Researcher: The target is a DUF3558 domain-containing protein from Nocardia: MGQRAKVGAATVLAGALLAGSGCDATTSGSAAPATTADAAAATEALWDPCTQISDDVLRQVRVDPATRDNTISGVANVEGWKLCSWHNKASRWDYTLGVWSTTYTVEELRKDANNVEFKDVSVTGRSGVQFRKAHDSHDSVCYLGFPFSNGTIEISVFNSAASDLGQDPCRTASAAADVLVAQLPK

The starting binder is a nanobody: QVQLQESGGGLVQAGGSLRLSCTYSGQLFITYLLGWFRQAPGKERETVATIPYAGGTPQYADAVKGRFTISRDNAKDTVYLEMNSLKPEDTAVYYCASWDVHARSRDEYNWGQGTQVTVSS

The predicted pose of the binder on its target:
């Protein structure tokens, strides 16, 4: 019973204090933010939908390239995400198409209880998932998710509340994905 | 349902420092962010700083880079804003928020009630 206190205290404290050069690393070098730097590097390495989809492809998926927006709710540079969005027309649009690149895997996205109604899909031979958001009481948004080497590519369609179209956003998302999946990273 | 409560606002002289705290309750998910926003009289509410709930890379508005630091302590369910070298133009009500990255507008955010910061010249 008493032997445990003797051994643990002496060994652990001596080793940690001799490695105390870590204090210098936090003050002088860039070594201190290694975990943050790794996450920032992973975000920077994501496929960028705002630069990697040509205007011709955007017109094929029936959006207006001039409506491009690369912020997330007005916030730029979100760790683990790159996104681009477009409207189907410049004003009084019917829907917004989003293409998202994330370091999160489909399995990690499933753990978010706000992501619901997951369904396996295949679009032009590419396997993925379809899901919705739990608080979307009007069924106005649909997500498709496709695994790739750095995480997941999402394609979303969000119907404008003012639109008369009455289209299922998942059908619109699937139609866009039929064209887009050839452009997506593997 | 996530609830947030700010504290630590007050009156401070230009050049001074202040630390804001925001405690949150309810379930946050890996795709969530936490952030500080501010609203001066007659202006739109603007982003000050954000940090992912699951990650550690903060982002800052240009106006506050190098002066403000956001941090999070998950053991205390608290997000902080350390404000240094304060200027009169930093005077505003400061709000804490949490939101899903997929949120389409700030109407979908969970907002605190705000805390006043006043920087005198």
């Amino acid at each position: 019973m008493g032997q445990r206190a003797k051994v643990g205290a002496a060994t652990v404290l001596a080793g940690a204090l001799l490695a105390g050069s870590g204090c210098d690393a936090t003050t002088s070098g860039s070594a201190a933010p290694a975990t943050t730097a790794d996450a920032a590097a992973a975000t920077e390495a994501l496929w960028d939908p705002c630069t990697q989809i040509s205007d011709d492809v955007l017109r094929q998926v029936r959006v207006d390239p001039a409506t491009r927006d690369n912020t997330i709710s007005g916030v730029a540079n979100v760790e683990g995400w790159k996104l681009c969005s477009w409207h189907n027309k410049a004003s009084r649009w019917d829907y917004t198409l989003g293409v998202w690149s994330t370091t999160y895997t489909v399995e990690e996205l499933r753990k978010d209880a706000n992501n619901v109604e997951f369904k396996d899909v295949s679009v032009t031979g590419r396997s993925g998932v379809q899901f919705r958001k739990a608080h979307d009481s009007h069924d106005s948004v649909c997500y498709l998710g496709f695994p790739f080497s750095n995480g997941t590519i999402e394609i979303s369609v969000f119907n404008s509340a003012a639109s008369d179209l009455g289209q299922d956003p998942c059908r619109t998302a699937s139609a866009a994905a039929d064209v887009l999946v050839a452009q997506l990273p593997k | 349902q996530v609830q947030l409560q700010e504290s630590g606002g007050g009156l401070v002289q230009a050049g001074g420092s202040l630390r804001l705290s925001c405690t949150y309750s309810g379930q946050l998910f890996i795709t969530y962010l936490l952030g500080w926003f501010r609203q001066a009289p007659g202006k739109e509410r603007e982003t000050v700083a954000t940090i992912p709930y699951a990650g550690g890379t903060p982002q800052y508005a240009d106006a506050v880079k190098g002066r403000f630091t956001i941090s999070r302590d998950n053991a205390k369910d608290t997000v902080y804003l350390e404000m240094n070298s304060l200027k009169p133009e930093d005077t505003a009500v400061y709000y804490c928020a949490s939101w899903d990255v997929h949120a389409r507008s700030r109407d979908e955010y969970n907002w605190g009630q705000g805390t006043q910061v006043t920087v005198s010249s």

How does it sit, numbering each chain sequentially?

Modeller: Its CDR1 loop lies against target Tyr104 and Asp112 to Asn114, while CDR2 meets the target loop around Val75 and Glu79. In CDR3, binder His102 nestles among target Trp81, Trp100 and Tyr143 and hydrogen-bonds to Lys133 and Glu154. These structures, and every effect on binding, are computational predictions rather than measurements.

Researcher: In the first trial, binder arginine 104, which rests on target Phe158, goes to proline. Should I expect binding to change?

Modeller: No, predicted binding is about the same, so arginine stays. Proline also meets Phe158, suggesting that this contact needs no positive charge.

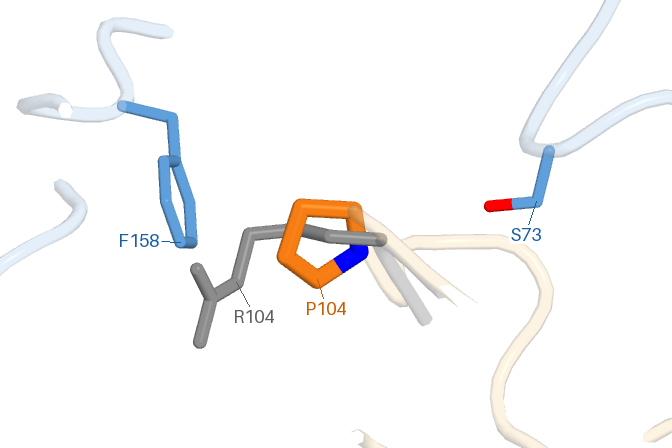
Binder arginine 104 to proline near target Ser73 and Phe158, with the old side chain gray, the new one orange and target residues blue. Here and below, any dashes link polar atoms that lie close in one sampled model; a bond that most other predictions lack is treated as absent in the text.

Researcher: Binder threonine 50, in CDR2, touches target Val75. Does changing it to leucine weaken or strengthen the grip?

Modeller: It strengthens the predicted grip, and leucine enters the working design. It still touches Val75, probably suiting that nonpolar neighbour better. Meanwhile, target Ser73 trades its hydrogen bonds with binder Ala103 and Tyr109 for one with binder Trp99.

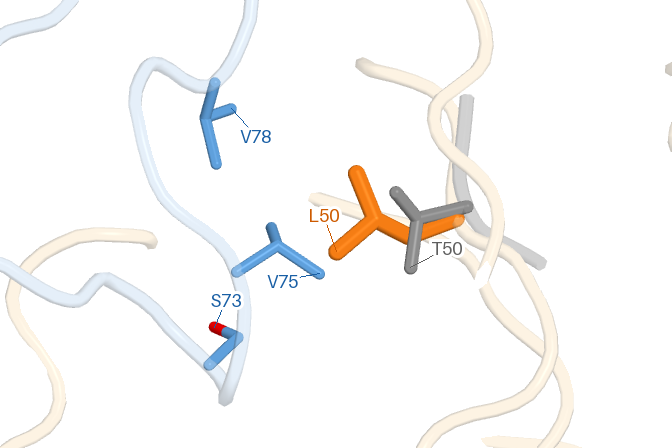
Binder threonine 50 to leucine, with target Ser73, Val75 and Val78.

Researcher: Could taking binder arginine 104 to phenylalanine, at the contact with target Phe158, cost some grip?

Modeller: No, the modelled grip tightens, and the substitution is kept. The ring retains Phe158 and adds target Leu83, Ser85, Thr96 and Trp100. It seems to fill a largely nonpolar patch on the strands that neither arginine nor proline covers.

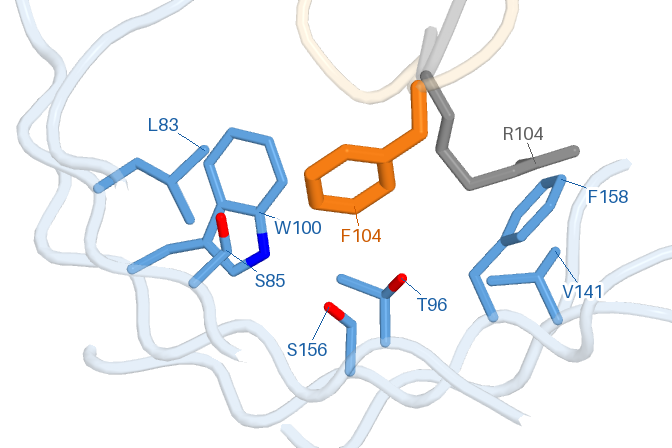
Binder arginine 104 to phenylalanine, with target Leu83, Ser85, Thr96, Trp100 and Phe158.

Researcher: Binder alanine 54, in CDR2, grazes target Tyr104. Would changing it to methionine leave binding intact?

Modeller: Yes, computed binding hardly moves, so alanine stays. Methionine reaches target Val7, but that contact brings no evident benefit.

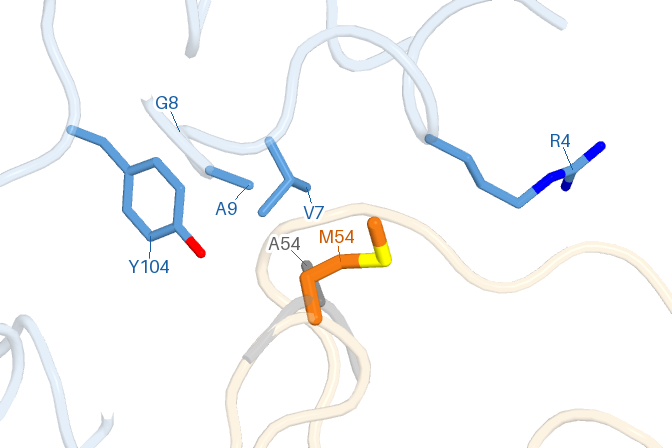
Binder alanine 54 to methionine, with target Val7 and Tyr104.

Researcher: Binder aspartate 100, in CDR3, forms a salt bridge with target Lys133 and a hydrogen bond with Asn114. Does changing it to serine strengthen or weaken the hold?

Modeller: It weakens the predicted hold, so aspartate remains. Serine only brushes Lys133, and binder Phe104 loses target Leu83 and Ser85. Despite some new contacts elsewhere, giving up the charge pair and hydrogen bond is probably costly.

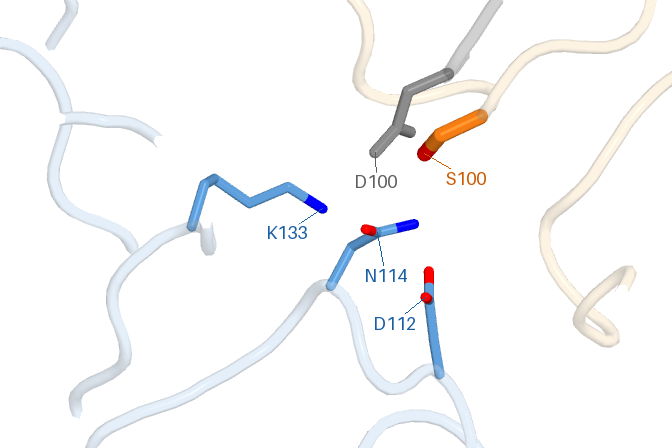
Binder aspartate 100 to serine, with target Asp112, Asn114 and Lys133.

Researcher: In the working design, binder tyrosine 32 in CDR1 just skims target Asn114. Could changing it to arginine loosen the grip?

Modeller: Yes, the expected grip loosens, and tyrosine stays. Arginine likewise skims Asn114, while binder Ile30 loses contact with target Asp112. These small differences leave the cause unclear.

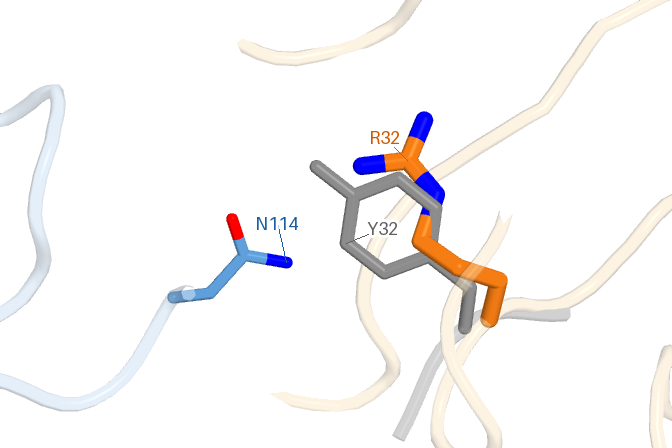
Binder tyrosine 32 to arginine, with target Asn114.

Researcher: The next trial pairs binder tyrosine 32 to aspartate with proline 52 to histidine. The tyrosine grazes target Asn114, and the CDR2 proline has no consistent partner. Should binding change?

Modeller: It is predicted to change for the worse, so neither is kept. Aspartate hydrogen-bonds to Asn114, and histidine to the backbone of target Glu79. However, the binder shifts, and its Gln59 stops packing against target Val75 and Asn77. That disturbance may outweigh the new bonds, though neither substitution can be blamed alone.

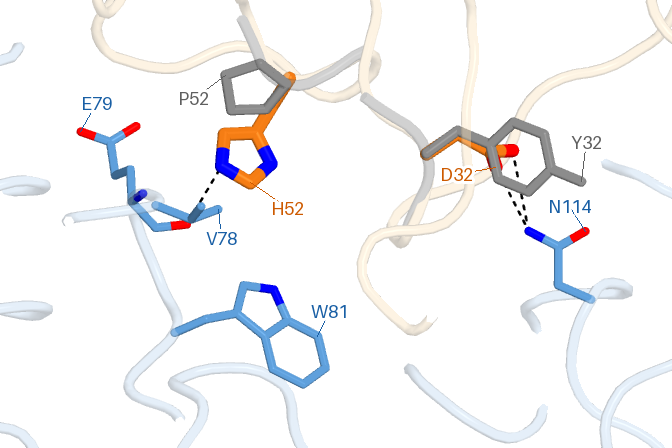
Binder tyrosine 32 to aspartate and proline 52 to histidine, with target Val78, Glu79, Trp81 and Asn114.

Researcher: Binder valine 101, in CDR3, leans on target Trp81. Does changing it to tyrosine weaken or strengthen binding?

Modeller: It weakens modelled binding, so valine stays. Tyrosine keeps Trp81 and adds target Ile72, Val78 and Trp100, so the contacts alone don't explain the loss. Perhaps its bulk or hydroxyl fits this nonpolar spot poorly.

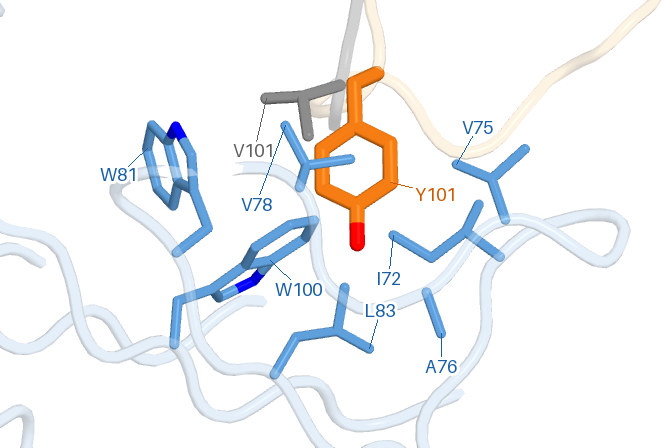
Binder valine 101 to tyrosine, with target Ile72, Val78, Trp81 and Trp100.

Researcher: Binder glycine 55, in CDR2, scarcely reaches target Glu79. Could changing it to serine cost any grip?

Modeller: No, the predicted grip stays much as before, and glycine is retained. Serine finds no lasting partner, which may be why it matters little.

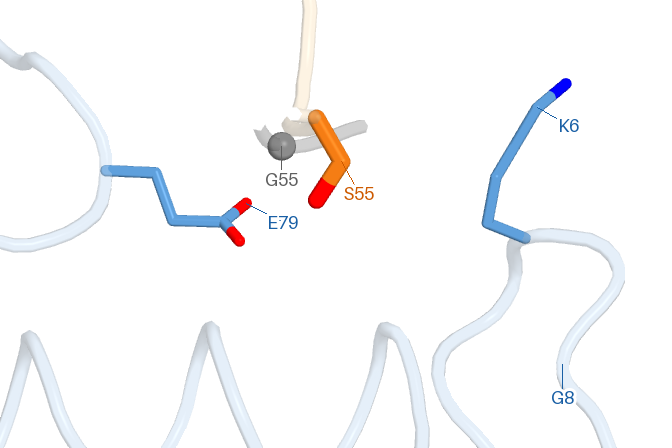
Binder glycine 55 to serine, with target Lys6, Gly8 and Glu79.

Researcher: Binder proline 52 still lacks a stable target contact. Should I expect changing it to tyrosine to leave binding intact?

Modeller: No, computed binding becomes far worse, so proline stays. Tyrosine lies against target Val78 and Glu79 and hydrogen-bonds to the latter's backbone, but the binder shifts and its Gln59 again loses its packing. Together with the histidine trial, this suggests that an aromatic ring here, or losing proline's rigidity, unseats CDR2.

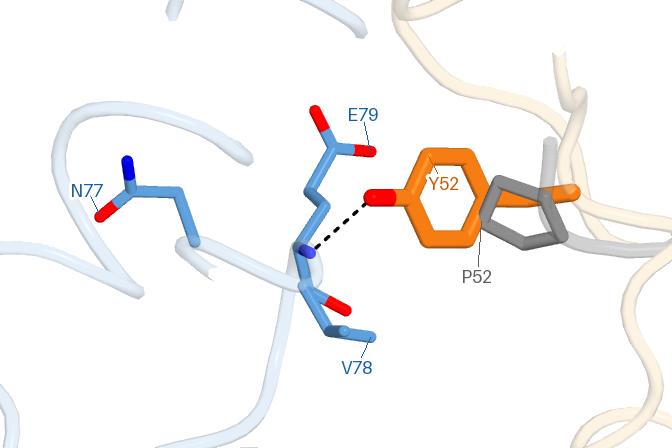
Binder proline 52 to tyrosine, with target Asn77, Val78 and Glu79.

Researcher: Binder alanine 54 to asparagine comes with threonine 57 to isoleucine. The alanine brushes target Tyr104, and the threonine hydrogen-bonds to target Glu79 through both side chain and backbone. Is the grip stronger or weaker?

Modeller: Stronger in the prediction, and both join the working design. Asparagine hydrogen-bonds to Tyr104. Isoleucine gives up the side-chain bond to Glu79 but keeps the backbone one, nestling against that residue and the target's helical Thr36, Ala39 and Ala40. The gain could come from either substitution or both.

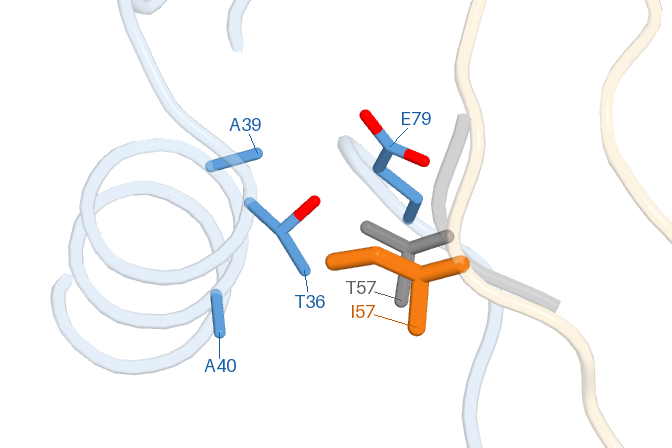
Binder threonine 57 to isoleucine, with target Thr36, Ala39, Ala40 and Glu79.

Researcher: Binder arginine 106, in CDR3, has no regular contact with the target. Could changing it to histidine loosen the hold?

Modeller: No, the modelled hold is about the same, and arginine remains. Histidine finds no partner either, so this position probably contributes little.

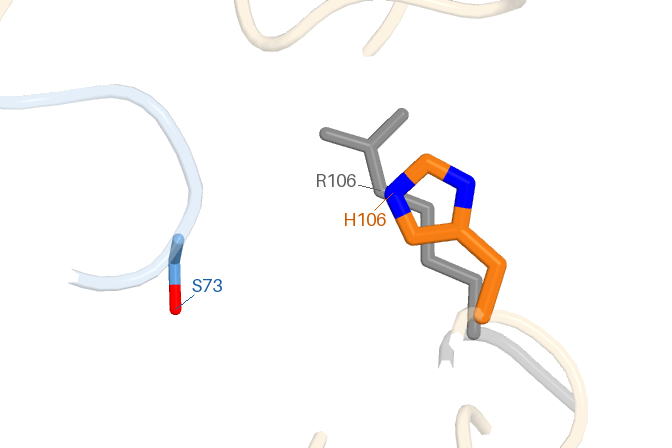
Binder arginine 106 to histidine, with target Ser73.

Researcher: What about binder threonine 31 to proline with binder glutamate 108 to tyrosine? The CDR1 threonine rests on target Trp81, and the CDR3 glutamate skims target Phe158. Should binding change?

Modeller: Yes, predicted binding is far worse, and both are dropped. Proline meets target Tyr104 and tyrosine meets target Asp136, but the binder moves. Its Ile30 loses the backbone hydrogen bond to Tyr104, and its Asp100 comes near the like-charged target Asp112. Proline may distort CDR1, although this trial cannot separate the substitutions.

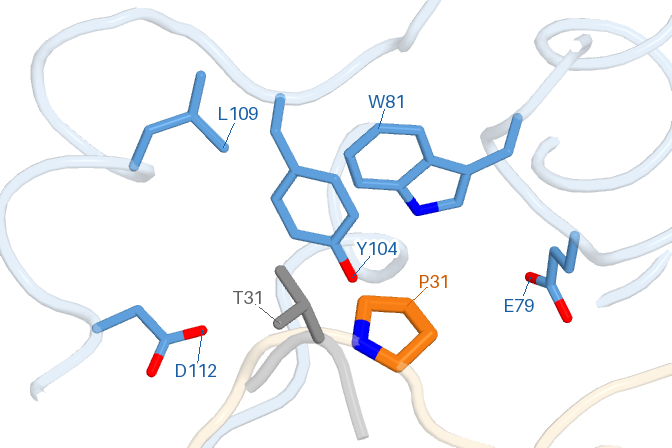
Binder threonine 31 to proline, with target Trp81, Tyr104 and Asp112.

Researcher: Does binder threonine 31 to tryptophan, at that same contact with target Trp81, weaken or strengthen the grip?

Modeller: It greatly weakens the computed grip, so threonine stays. Tryptophan touches target Trp81, Tyr104, Glu108 and Leu109 and hydrogen-bonds to Asp112. Yet the binder shifts, its Phe29 leaves target Ala113 and Asn114, and its Ile30 again loses the bond to Tyr104. Seating CDR1 seems to need a small residue with an ordinary backbone here.

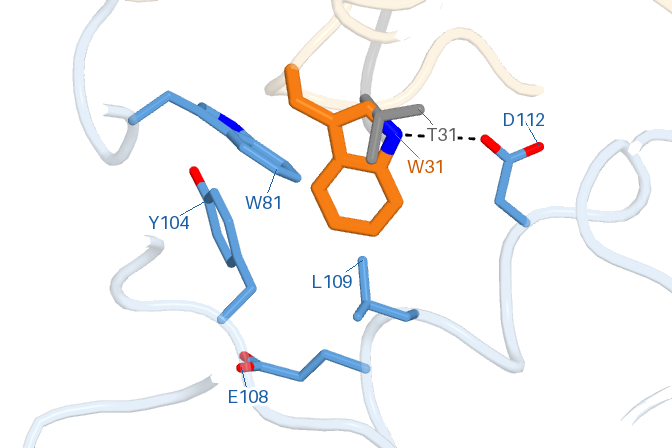
Binder threonine 31 to tryptophan, with target Trp81, Tyr104, Glu108, Leu109 and Asp112.

Researcher: Binder serine 105, in CDR3, lightly touches target Phe158. Could changing it to aspartate cost some grip?

Modeller: No, the expected grip is essentially unchanged, and serine stays. Aspartate makes no persistent contact, and the lost touch apparently matters little.

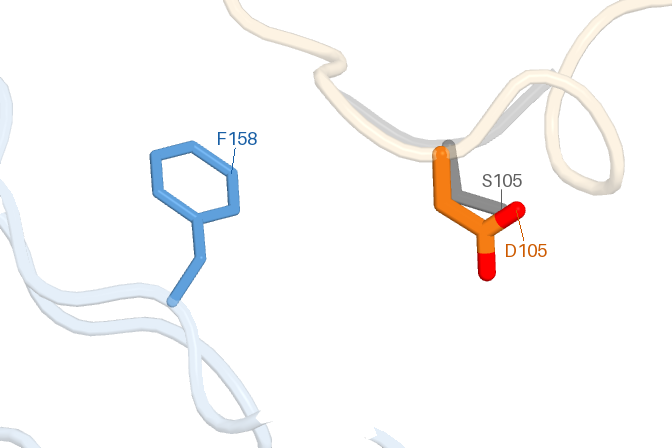
Binder serine 105 to aspartate, with target Phe158.

Researcher: Which design comes out best overall?

Modeller: The one carrying threonine 50 to leucine, alanine 54 to asparagine, threonine 57 to isoleucine and arginine 104 to phenylalanine. Its interface is confidently modelled, and its predicted binding is far better than at the start.

Its sequence is: QVQLQESGGGLVQAGGSLRLSCTYSGQLFITYLLGWFRQAPGKERETVALIPYNGGIPQYADAVKGRFTISRDNAKDTVYLEMNSLKPEDTAVYYCASWDVHAFSRDEYNWGQGTQVTVSS

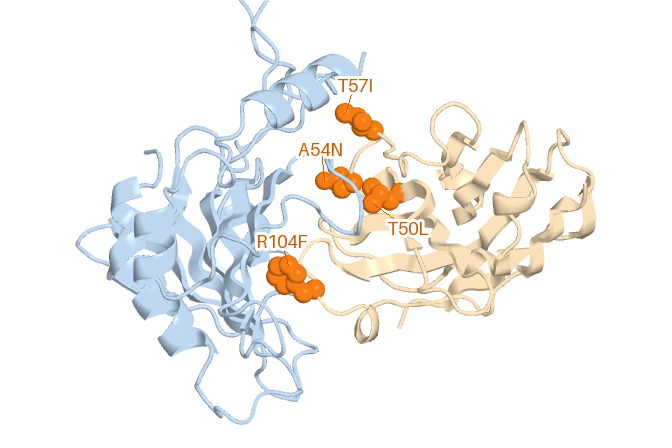
The final complex, with the target pale blue, the binder pale orange and side chains that differ from the start as orange spheres.

Researcher: What does this target want from a binder?

Modeller: The predictions favor nonpolar side chains on its nonpolar patches: an aromatic ring at binder position 104 against the target's strands, leucine at 50 against target Val75, and compact valine at 101 against target Trp81. They also favor binder Asp100 paired with target Lys133 and, taken together, binder Asn54 bonding to target Tyr104 and binder Ile57 lying against the helix. Binder Phe29, Ile30 and His102 also carry the modelled interface, though no trial varies them.

They disfavor removing the charge at binder position 100, arginine at 32, and large aromatic rings at 31, 52 or 101. The changes tried at 55, 105 and 106 offer little. Above all, they favor keeping CDR1 and CDR2 seated, since every trial that shifts the binder fares worse despite its new contacts.